User: Which surface of the target does this binder cover?

The target, a dehydrogenase from Actinomycetes: MRGGAGGLHRGSARLPRRALPRADRRGGAVSGVTAVITGGASGIGAAVVESLAADGVRCVVVDLAEPAAPVAGVEYLSADVSTEEGNQALLDGLAGRGIARVEHLVHCAAVLHYSSFRETERAAWQRVLRVNLEGTIAITQTLVPLMGSGGRIVLFASGTVFKGPPNVFAYAASKAGVIGFARCLASELGDDGITVNVVAPGITATPMSELMSETEEANIAGRAIRRRAVPQDIVGSVRFLLSDAAAFVTGQTLCVDGGSVKH

The starting 84-residue minibinder: MSWEELKELLRKAVAEAKAKATPDQEYVEVKIHRPPDEKGPDPVENEFVGIVPKEYIEDEDDPDMTEDEWLRRIWRNLLFFIAQ

Modelled complex:
Amino acid sequence: MRGGAGGLHRGSARLPRRALPRADRRGGAVSGVTAVITGGASGIGAAVVESLAADGVRCVVVDLAEPAAPVAGVEYLSADVSTEEGNQALLDGLAGRGIARVEHLVHCAAVLHYSSFRETERAAWQRVLRVNLEGTIAITQTLVPLMGSGGRIVLFASGTVFKGPPNVFAYAASKAGVIGFARCLASELGDDGITVNVVAPGITATPMSELMSETEEANIAGRAIRRRAVPQDIVGSVRFLLSDAAAFVTGQTLCVDGGSVKH
Amino acid sequence: MSWEELKELLRKAVAEAKAKATPDQEYVEVKIHRPPDEKGPDPVENEFVGIVPKEYIEDEDDPDMTEDEWLRRIWRNLLFFIAQ
């Protein structure tokens, strides 16, 4: 069933100014690189997939949803990676494709819950923690045995961790936990040559706020770069953190939000 | 939108989720389609997919609960998939 407890979702290819990029395309800079992208059927995840695939990275997308516009050459698996069964299905799918090594893990998928603290039932906030925090730990623990020197783990937090808006306490708590987890994991994997970093996108219209008629103008007004964000705004930072240039960057959280959060 | 407007959308979404539910599911998908508006009529962005425990949609006939109370409980227990 597509609506399993571990809902996973998780959008550019941006190039610097080009003098002669064709040799880099064919030079195999990304040859032999396999990336696992969770939540890659939509949003930021889909944009990351499109960008990596354009550079010849072998992308395996794990998402319960089918992509609206599948990228040619990208392999799509349906699994709920917040569950043990889904993590095993992912491992089986990788093995069936002859994939014994993973160079990039990009874990985009999450669930949001929007409810006042006084009205939130215990089971609801427990589920948020289970999907967003425990699920992040579990998928990472599942894939690290397939990773080695040069490996890159990019996880996702949220601007809500820093700004503390009302009605998202469980979501924000889960994402703060991801930041803490990433710091500890970075320390443990450093000698293996694996980096672990977190991208925190800014606060944007949520399904709940859009349904309740809240406006995006207020969110934009809180940014230094005052315009609507698009998934491509995040892709460059993810690409940097996955690159060789980021080899000495680990345990960090990068807010990519047009300057809404300055930490 | 007002609760009354949202309630109508939620009622439709829950009815569809109930019709598609199978005995083996612990959770069901609830797909809410917001009508297009002038600010962003993107059909993909106007579909919101959440999950809720199946038992919450099966309790429609609770004699101690009005439809309004039942739908509010579902709403408060929805977890929405998001693209980060």
């Amino acid at each position: 069933m597509r609506g399993g407890a571990g809902g996973l979702h998780r959008g550019s290819a941006r190039l610097p100014r080009r003098a002669l990029p064709r040799a880099d395309r064919r030079g195999g800079a990304v040859s032999g690189v396999t990336a696992v992208i969770t939540g890659g059927a939509s949003g930021i995840g889909a944009a990351v997939v499109e960008s990596l695939a354009a550079d010849g990275v072998r992308c395996v997308v794990v998402d319960l949803a089918e992509p609206a516009a599948p990228v040619a050459g990208v392999e799509y698996l349906s699994a709920d990676v917040s569950t043990e069964e889904g993590n095993q299905a992912l491992l089986d799918g990788l093995a069936g494709r002859g994939i014994a090594r993973v160079e990039h893990l990009v874990h985009c998928a999450a669930v949001l819950h929007y409810s006042s603290f006084r009205e939130t039932e215990r089971a609801a906030w427990q589920r948020v923690l289970r999907v967003n925090l425990e699920g992040t730990i579990a998928i990472t623990q599942t894939l690290v045995p397939l990773m080695g020197s040069g490996g890159r783990i990019v996880l996702f937090a949220s601007g809500t961790v820093f700004k503390g808006p009302p009605n998202v306490f469980a979501y924000a708590a889960s994402k703060a936990g991801v930041i803490g987890f990433a710091r500890c994991l970075a320390s443990e994997l450093g000698d293996d040559g694996i980096t672990v970093n977190v991208v925190a996108p800014g606060i944007t219209a949520t399904p709940m706020s859009e349904l309740m008629s809240e406006t995006e103008e207020a969110n934009i007004a809180g940014r230094a770069i005052r315009r609507r964000a698009v998934p491509q705004d995040i892709v460059g930072s993810v690409r940097f953190l996955l690159s060789d240039a980021a080899a000495f960057v680990t345990g960090q959280t990068l807010c990519v939000d047009g300057g809404s959060v300055k930490h | 939108m007002s609760w009354e407007e949202l309630k109508e959308l939620l009622r439709k979404a829950v009815a569809e989720a109930k019709a598609k539910a199978t005995p083996d599911q612990e959770y069901v998908e609830v797909k809410i389609h917001r009508p297009p508006d002038e600010k962003g009529p993107d059909p993909v962005e106007n579909e919101f997919v959440g999950i809720v425990p199946k038992e919450y949609i099966e309790d429609e006939d609770d004699p101690d609960m009005t439809e309004d109370e039942w739908l509010r409980r579902i709403w408060r227990n929805l977890l929405f998939f998001i693209a980060q």

Expert: It covers a target strand and the surfaces on either side. The binder's third strand pairs with target A110 to L112, while other segments meet the helix bearing E121 and R127 and a hydrophobic patch of P207, M208 and L211. All structures and binding outcomes here are predictions, with no experiment behind them. Each step is compared with the parent, the best design so far.

User: What does F81E, in the binder's third strand, do?

Expert: It ranks about the same, so the parent stays. Phenylalanine rests against target V111, whereas glutamate only grazes L64, A110 and V111. Binder M1 and N77 gain contacts elsewhere, which may offset the lost packing.

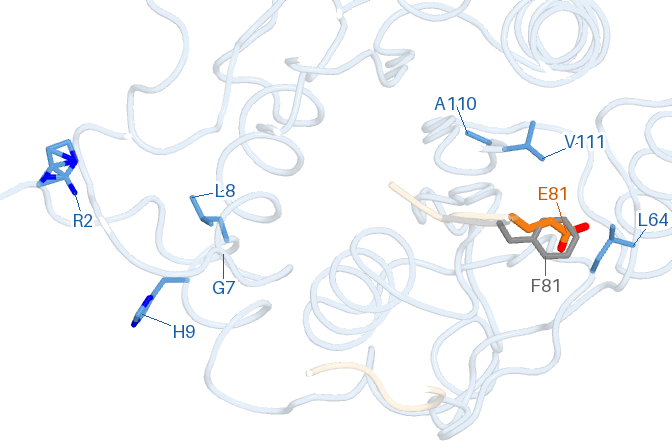
F81E near target L64, A110 and V111, with the old side chain gray, the new one orange and target residues blue. Here and below, any dashes link polar atoms that lie close in one sampled model; the text counts only contacts that most of the models share.

User: And F48A in the second strand, with N77Y in the third helix?

Expert: The pair ranks far worse and is dropped. In the parent, F48 lies against target P207 and L211, and N77 hydrogen-bonds to target E121. The variant has no reliably modelled arrangement. Alanine may be too small for the patch, or tyrosine too bulky beside E121.

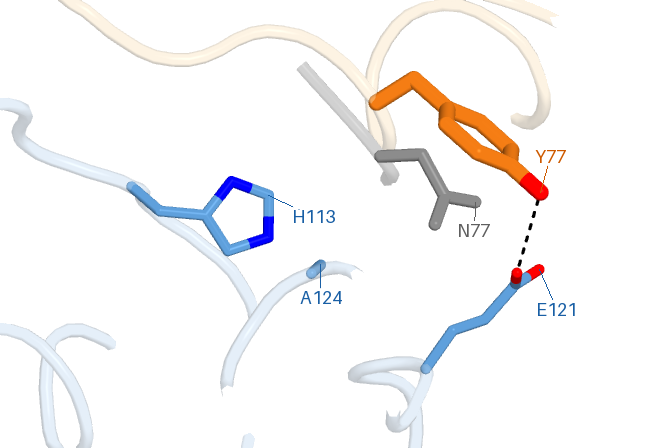
N77Y with target H113, E121 and A124.

User: How does L79E, in the third strand, fare?

Expert: Predicted affinity falls, so leucine stays. It nestles among target V111, H113, R127 and V128. The variant cannot be placed with confidence, but burying a charge in this partly hydrophobic pocket is probably costly, even with R127 nearby.

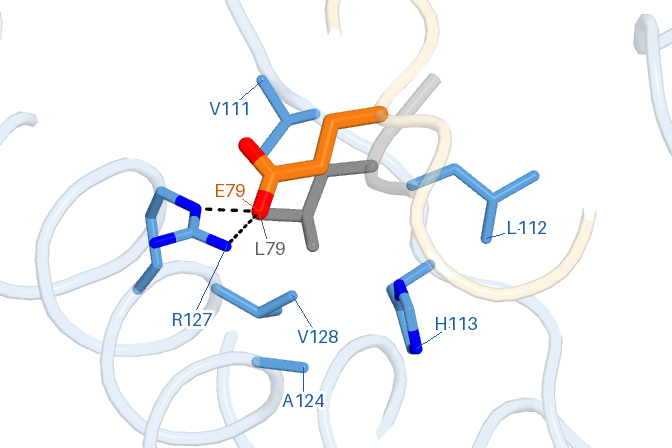
L79E among target V111, H113, R127 and V128.

User: What about Y27A in the first strand, with L78F in a loop?

Expert: The ranking hardly moves, and neither is kept. Alanine gives up the tyrosine's packing against target A5 and R127, which suggests those contacts are dispensable here. Binder position 78 only brushes target L112 and H113 with either side chain.

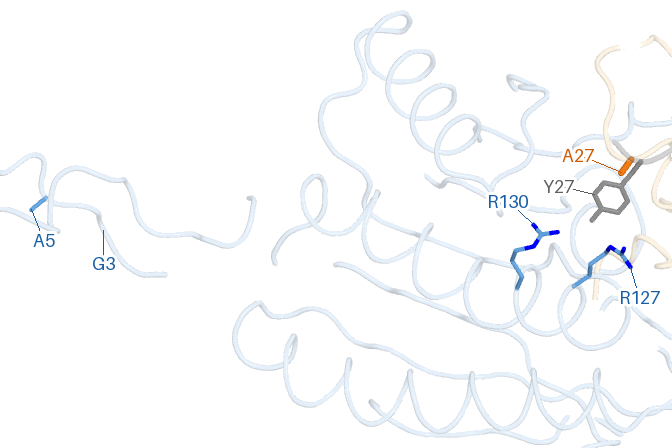
Y27A with target A5, R127 and R130.

User: What follows from E29Q, also in the first strand?

Expert: Predicted binding is essentially unchanged, and the parent stands. Glutamate has no lasting contact with the target and glutamine just skims L64, so the charge seems to matter little.

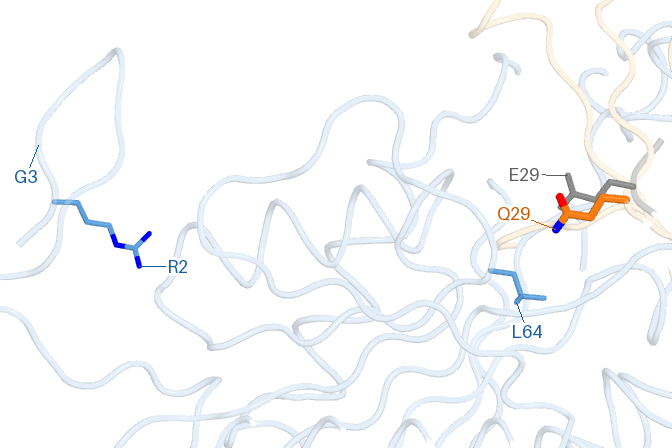
E29Q near target R2, G3 and L64.

User: And M1I at the N-terminus, with F80Y in the third strand?

Expert: This variant is expected to be a weaker binder and is set aside. In the parent, M1 touches target L211 and makes a backbone hydrogen bond to S213, while F80 pairs its backbone with target L112 and leans on M208. An added hydroxyl might suit that nonpolar setting poorly, but there is no dependable model of the variant, and either mutation could be responsible.

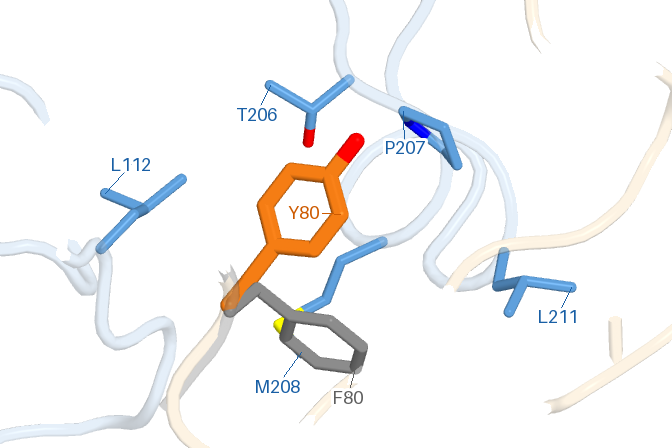
F80Y with target L112, M208 and L211.

User: What happens with R76N in the third helix and A83S in the third strand?

Expert: Together they rank better and form the new parent. N76 retains the backbone hydrogen bond to target H113 and trades packing against E119 for a hydrogen bond to S115. Where alanine scarcely reached the target, S83 hydrogen-bonds to the backbone of G39, S42 and G45. Binder Q84 also gains a backbone pairing with target C108. A small hydroxyl plausibly suits a glycine-rich stretch with exposed backbone, though the two mutations cannot be credited separately.

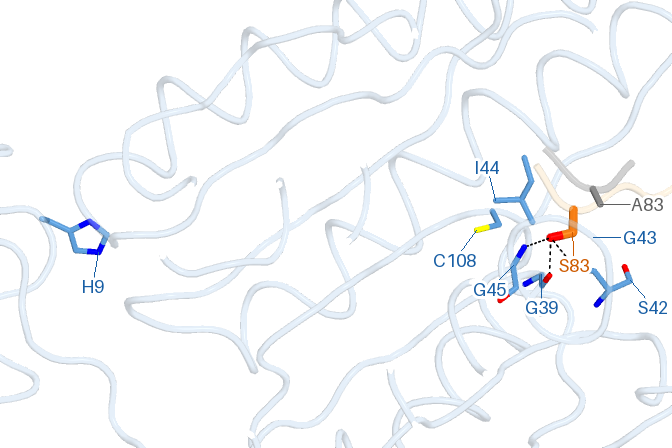
A83S beside target G39, S42 and G45.

User: How about L6W in the first helix, with E45V in a loop?

Expert: They rank about level with the parent and are not carried forward. Tryptophan sits more fully against target L211, and valine loses a faint contact with P207. Nearby packing is reshuffled: binder M1 leaves L211, F80 shifts from M208 to L211, and F48 picks up E210. Gains and losses may cancel.

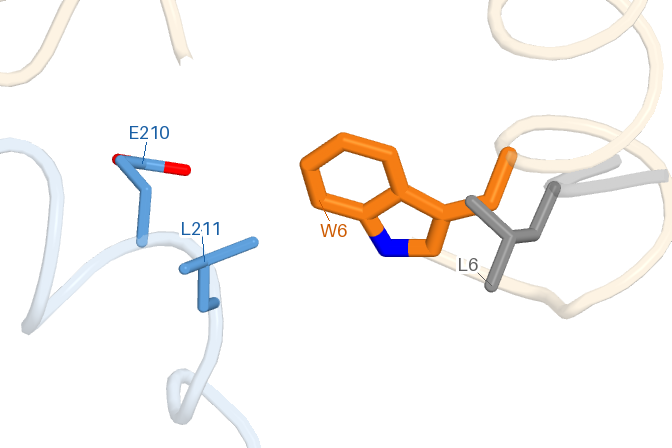
L6W with target E210 and L211.

User: What if L78F comes with I82A, in the third strand?

Expert: That combination is computed to be unfavorable, so the parent remains. I82 pairs its backbone with target A110 and packs against A110, V111, L112 and Y171, while L78 is peripheral. No trustworthy structure emerges for the variant. Since L78F was tolerated alongside Y27A, losing the isoleucine's bulk is the likelier cause.

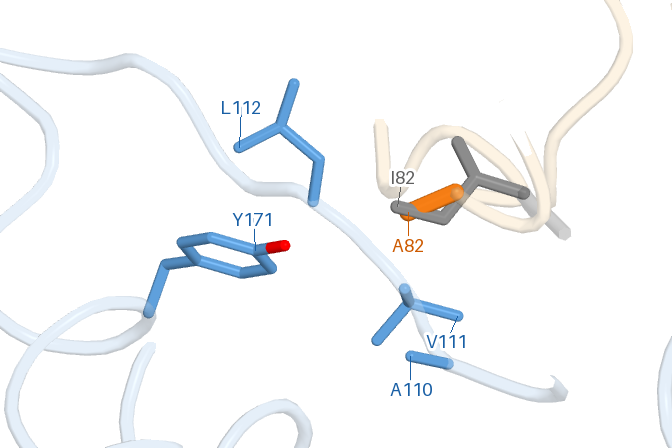
I82A with target A110, V111, L112 and Y171.

User: And the loop mutation R34Q, together with L79Y?

Expert: Predicted affinity falls sharply, and both are discarded. The parent's R34 forms a salt bridge with target E210, and L79 fits among V111, A124, R127 and V128. Glutamine lacks the charge for that bridge, and tyrosine may overfill the pocket. With the variant's placement uncertain, both explanations are inferences.

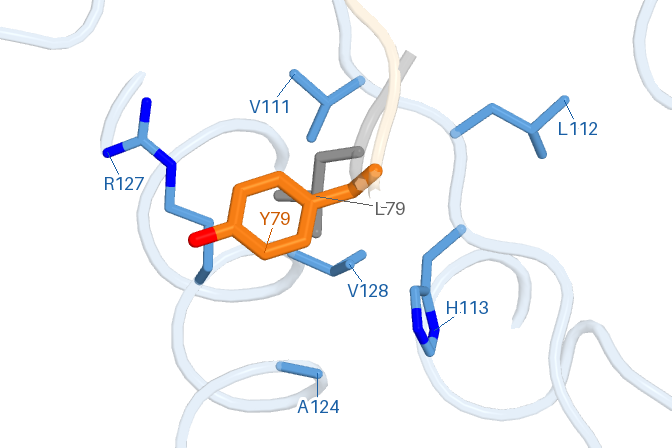
L79Y among target V111, A124, R127 and V128.

User: What does G40Y, in a binder loop, do?

Expert: It is predicted to bind more tightly and becomes the parent. Glycine makes no consistent contact, whereas tyrosine hydrogen-bonds to the backbone of target T206 and lies against T206, P207 and E210. This added foothold probably explains the gain. Binder M1 also adds backbone hydrogen bonds to E210 and S213, while R34 exchanges its salt bridge with E210 for packing.

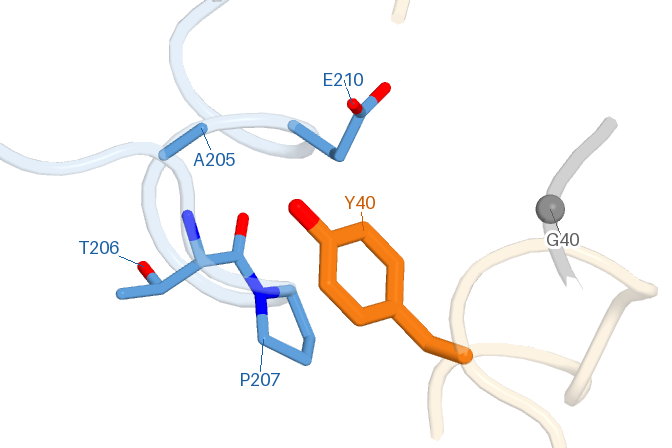
G40Y with target A205, T206, P207 and E210, the old binder overlaid on the new pose.

User: What about Y56Q and R73L, in the second and third helices?

Expert: They rank worse and are not kept. Both original residues press against target E121, with Y56 donating a hydrogen bond and R73 forming a salt bridge. Their replacements hardly reach it. Binder N77 also loses its packing against E121, as N46 does against P207. The glutamate appears to need its polar partners, though this step cannot say which matters more.

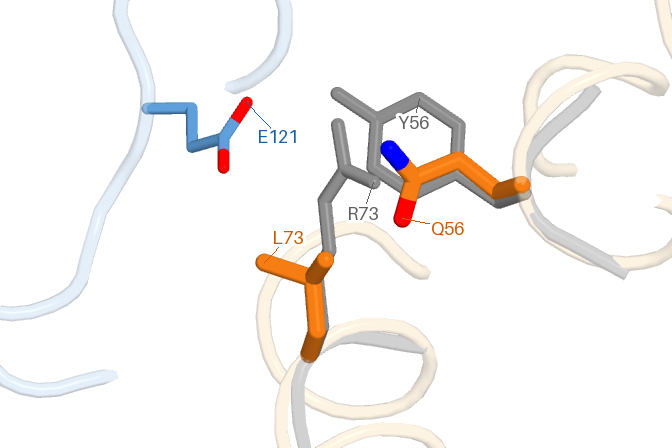
Y56Q and R73L around target E121.

User: How do Y27W and F48V, in the first two strands, compare?

Expert: Predicted affinity rises, and both pass into the parent. W27 loses the tyrosine's hydrogen bond to target R127 but still packs there and extends to A123. V48 touches target P207, M208 and L211 just as phenylalanine does, so a ring seems unnecessary. Binder M1 loses its backbone bonds to E210 and S213. Tryptophan's broader face may help, but the contacts do not settle the source of the gain.

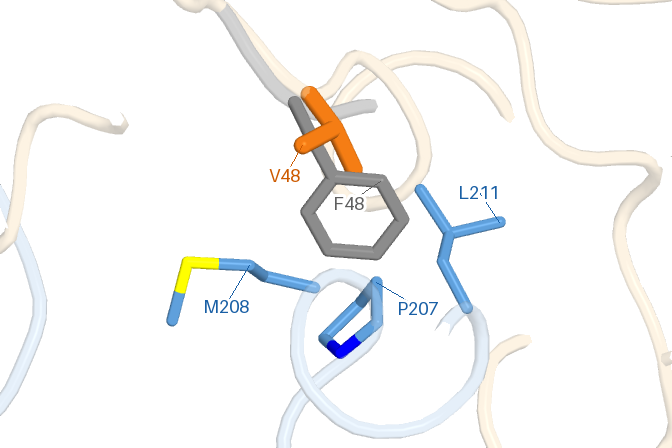
F48V with target P207, M208 and L211.

User: And I51E with P53L, both in the second strand?

Expert: The result is expected to be a stronger binder, and both are retained. Isoleucine only grazes target R127, while glutamate forms a salt bridge with it. Leucine settles against target A123, which proline scarcely meets. Charge pairing and added nonpolar contact could each contribute.

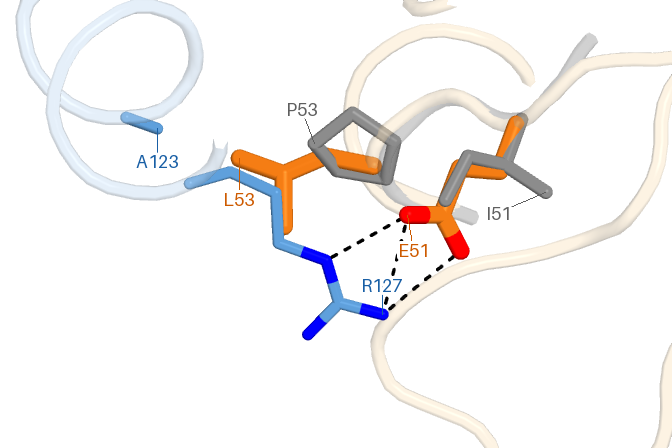
I51E and P53L with target A123 and R127.

User: What does Y40D do in the binder loop?

Expert: It is predicted to bind more weakly, so tyrosine stays. Aspartate loses the hydrogen bonds to the backbone of target A205 and T206, along with the packing against T206, P207 and E210. Binder K39 loses its salt bridges to E210 and E216, although R34 regains its bridge to E210 and M1 its bond to S213. A short acidic side chain probably both lacks reach and is repelled by the target's glutamates.

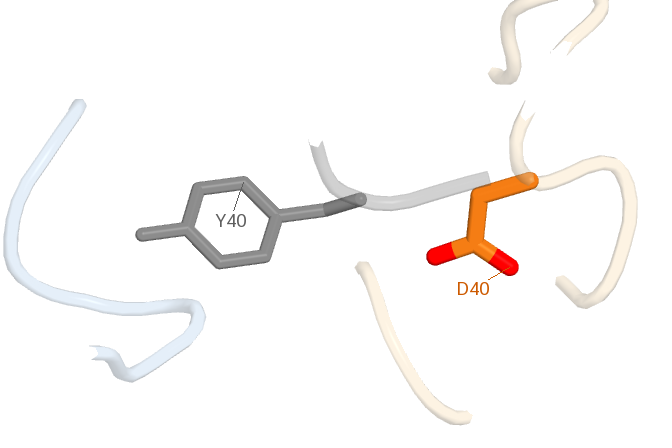
Y40D, with the old binder overlaid on the new pose and no target residue near enough to draw.

User: Which design ranks best overall?

Expert: The one carrying Y27W, G40Y, F48V, I51E, P53L, R76N and A83S. It ranks far better than the start, and its interface is predicted with confidence.

Its sequence: MSWEELKELLRKAVAEAKAKATPDQEWVEVKIHRPPDEKYPDPVENEVVGEVLKEYIEDEDDPDMTEDEWLRRIWNNLLFFISQ

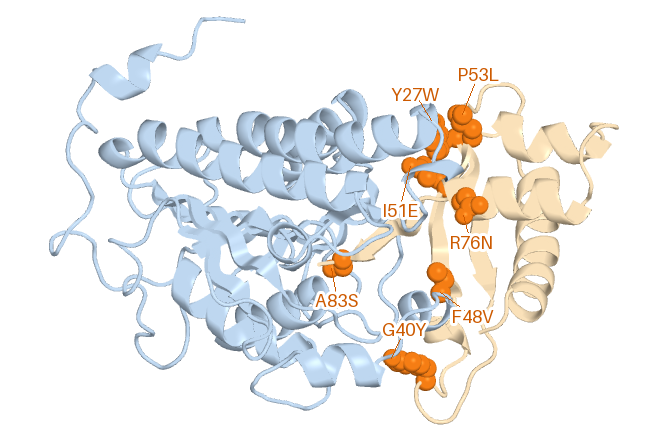
The whole final complex, with the target pale blue, the binder pale orange and side chains that differ from the start as orange spheres.

User: So what does this target want from a binder?

Expert: The predictions favor a strand paired with target A110 to L112, carrying hydrophobic side chains at binder positions 79, 80 and 82 and a small hydroxyl at 83. Along the neighboring target helix, they favor binder Y56, R73 and N77 around E121, an acid at 51 facing R127, and W27 and L53 against A123, with N76 bonding to nearby S115. At the target's P207 patch, they favor tyrosine at binder position 40 and a hydrophobic residue at 48, where valine suffices.

Single mutations argue against acids at binder positions 40 and 79. Paired mutations, which give less certain evidence, argue against alanine at 48 or 82, tyrosine at 77, 79 or 80, and removing the polar partners of target E121.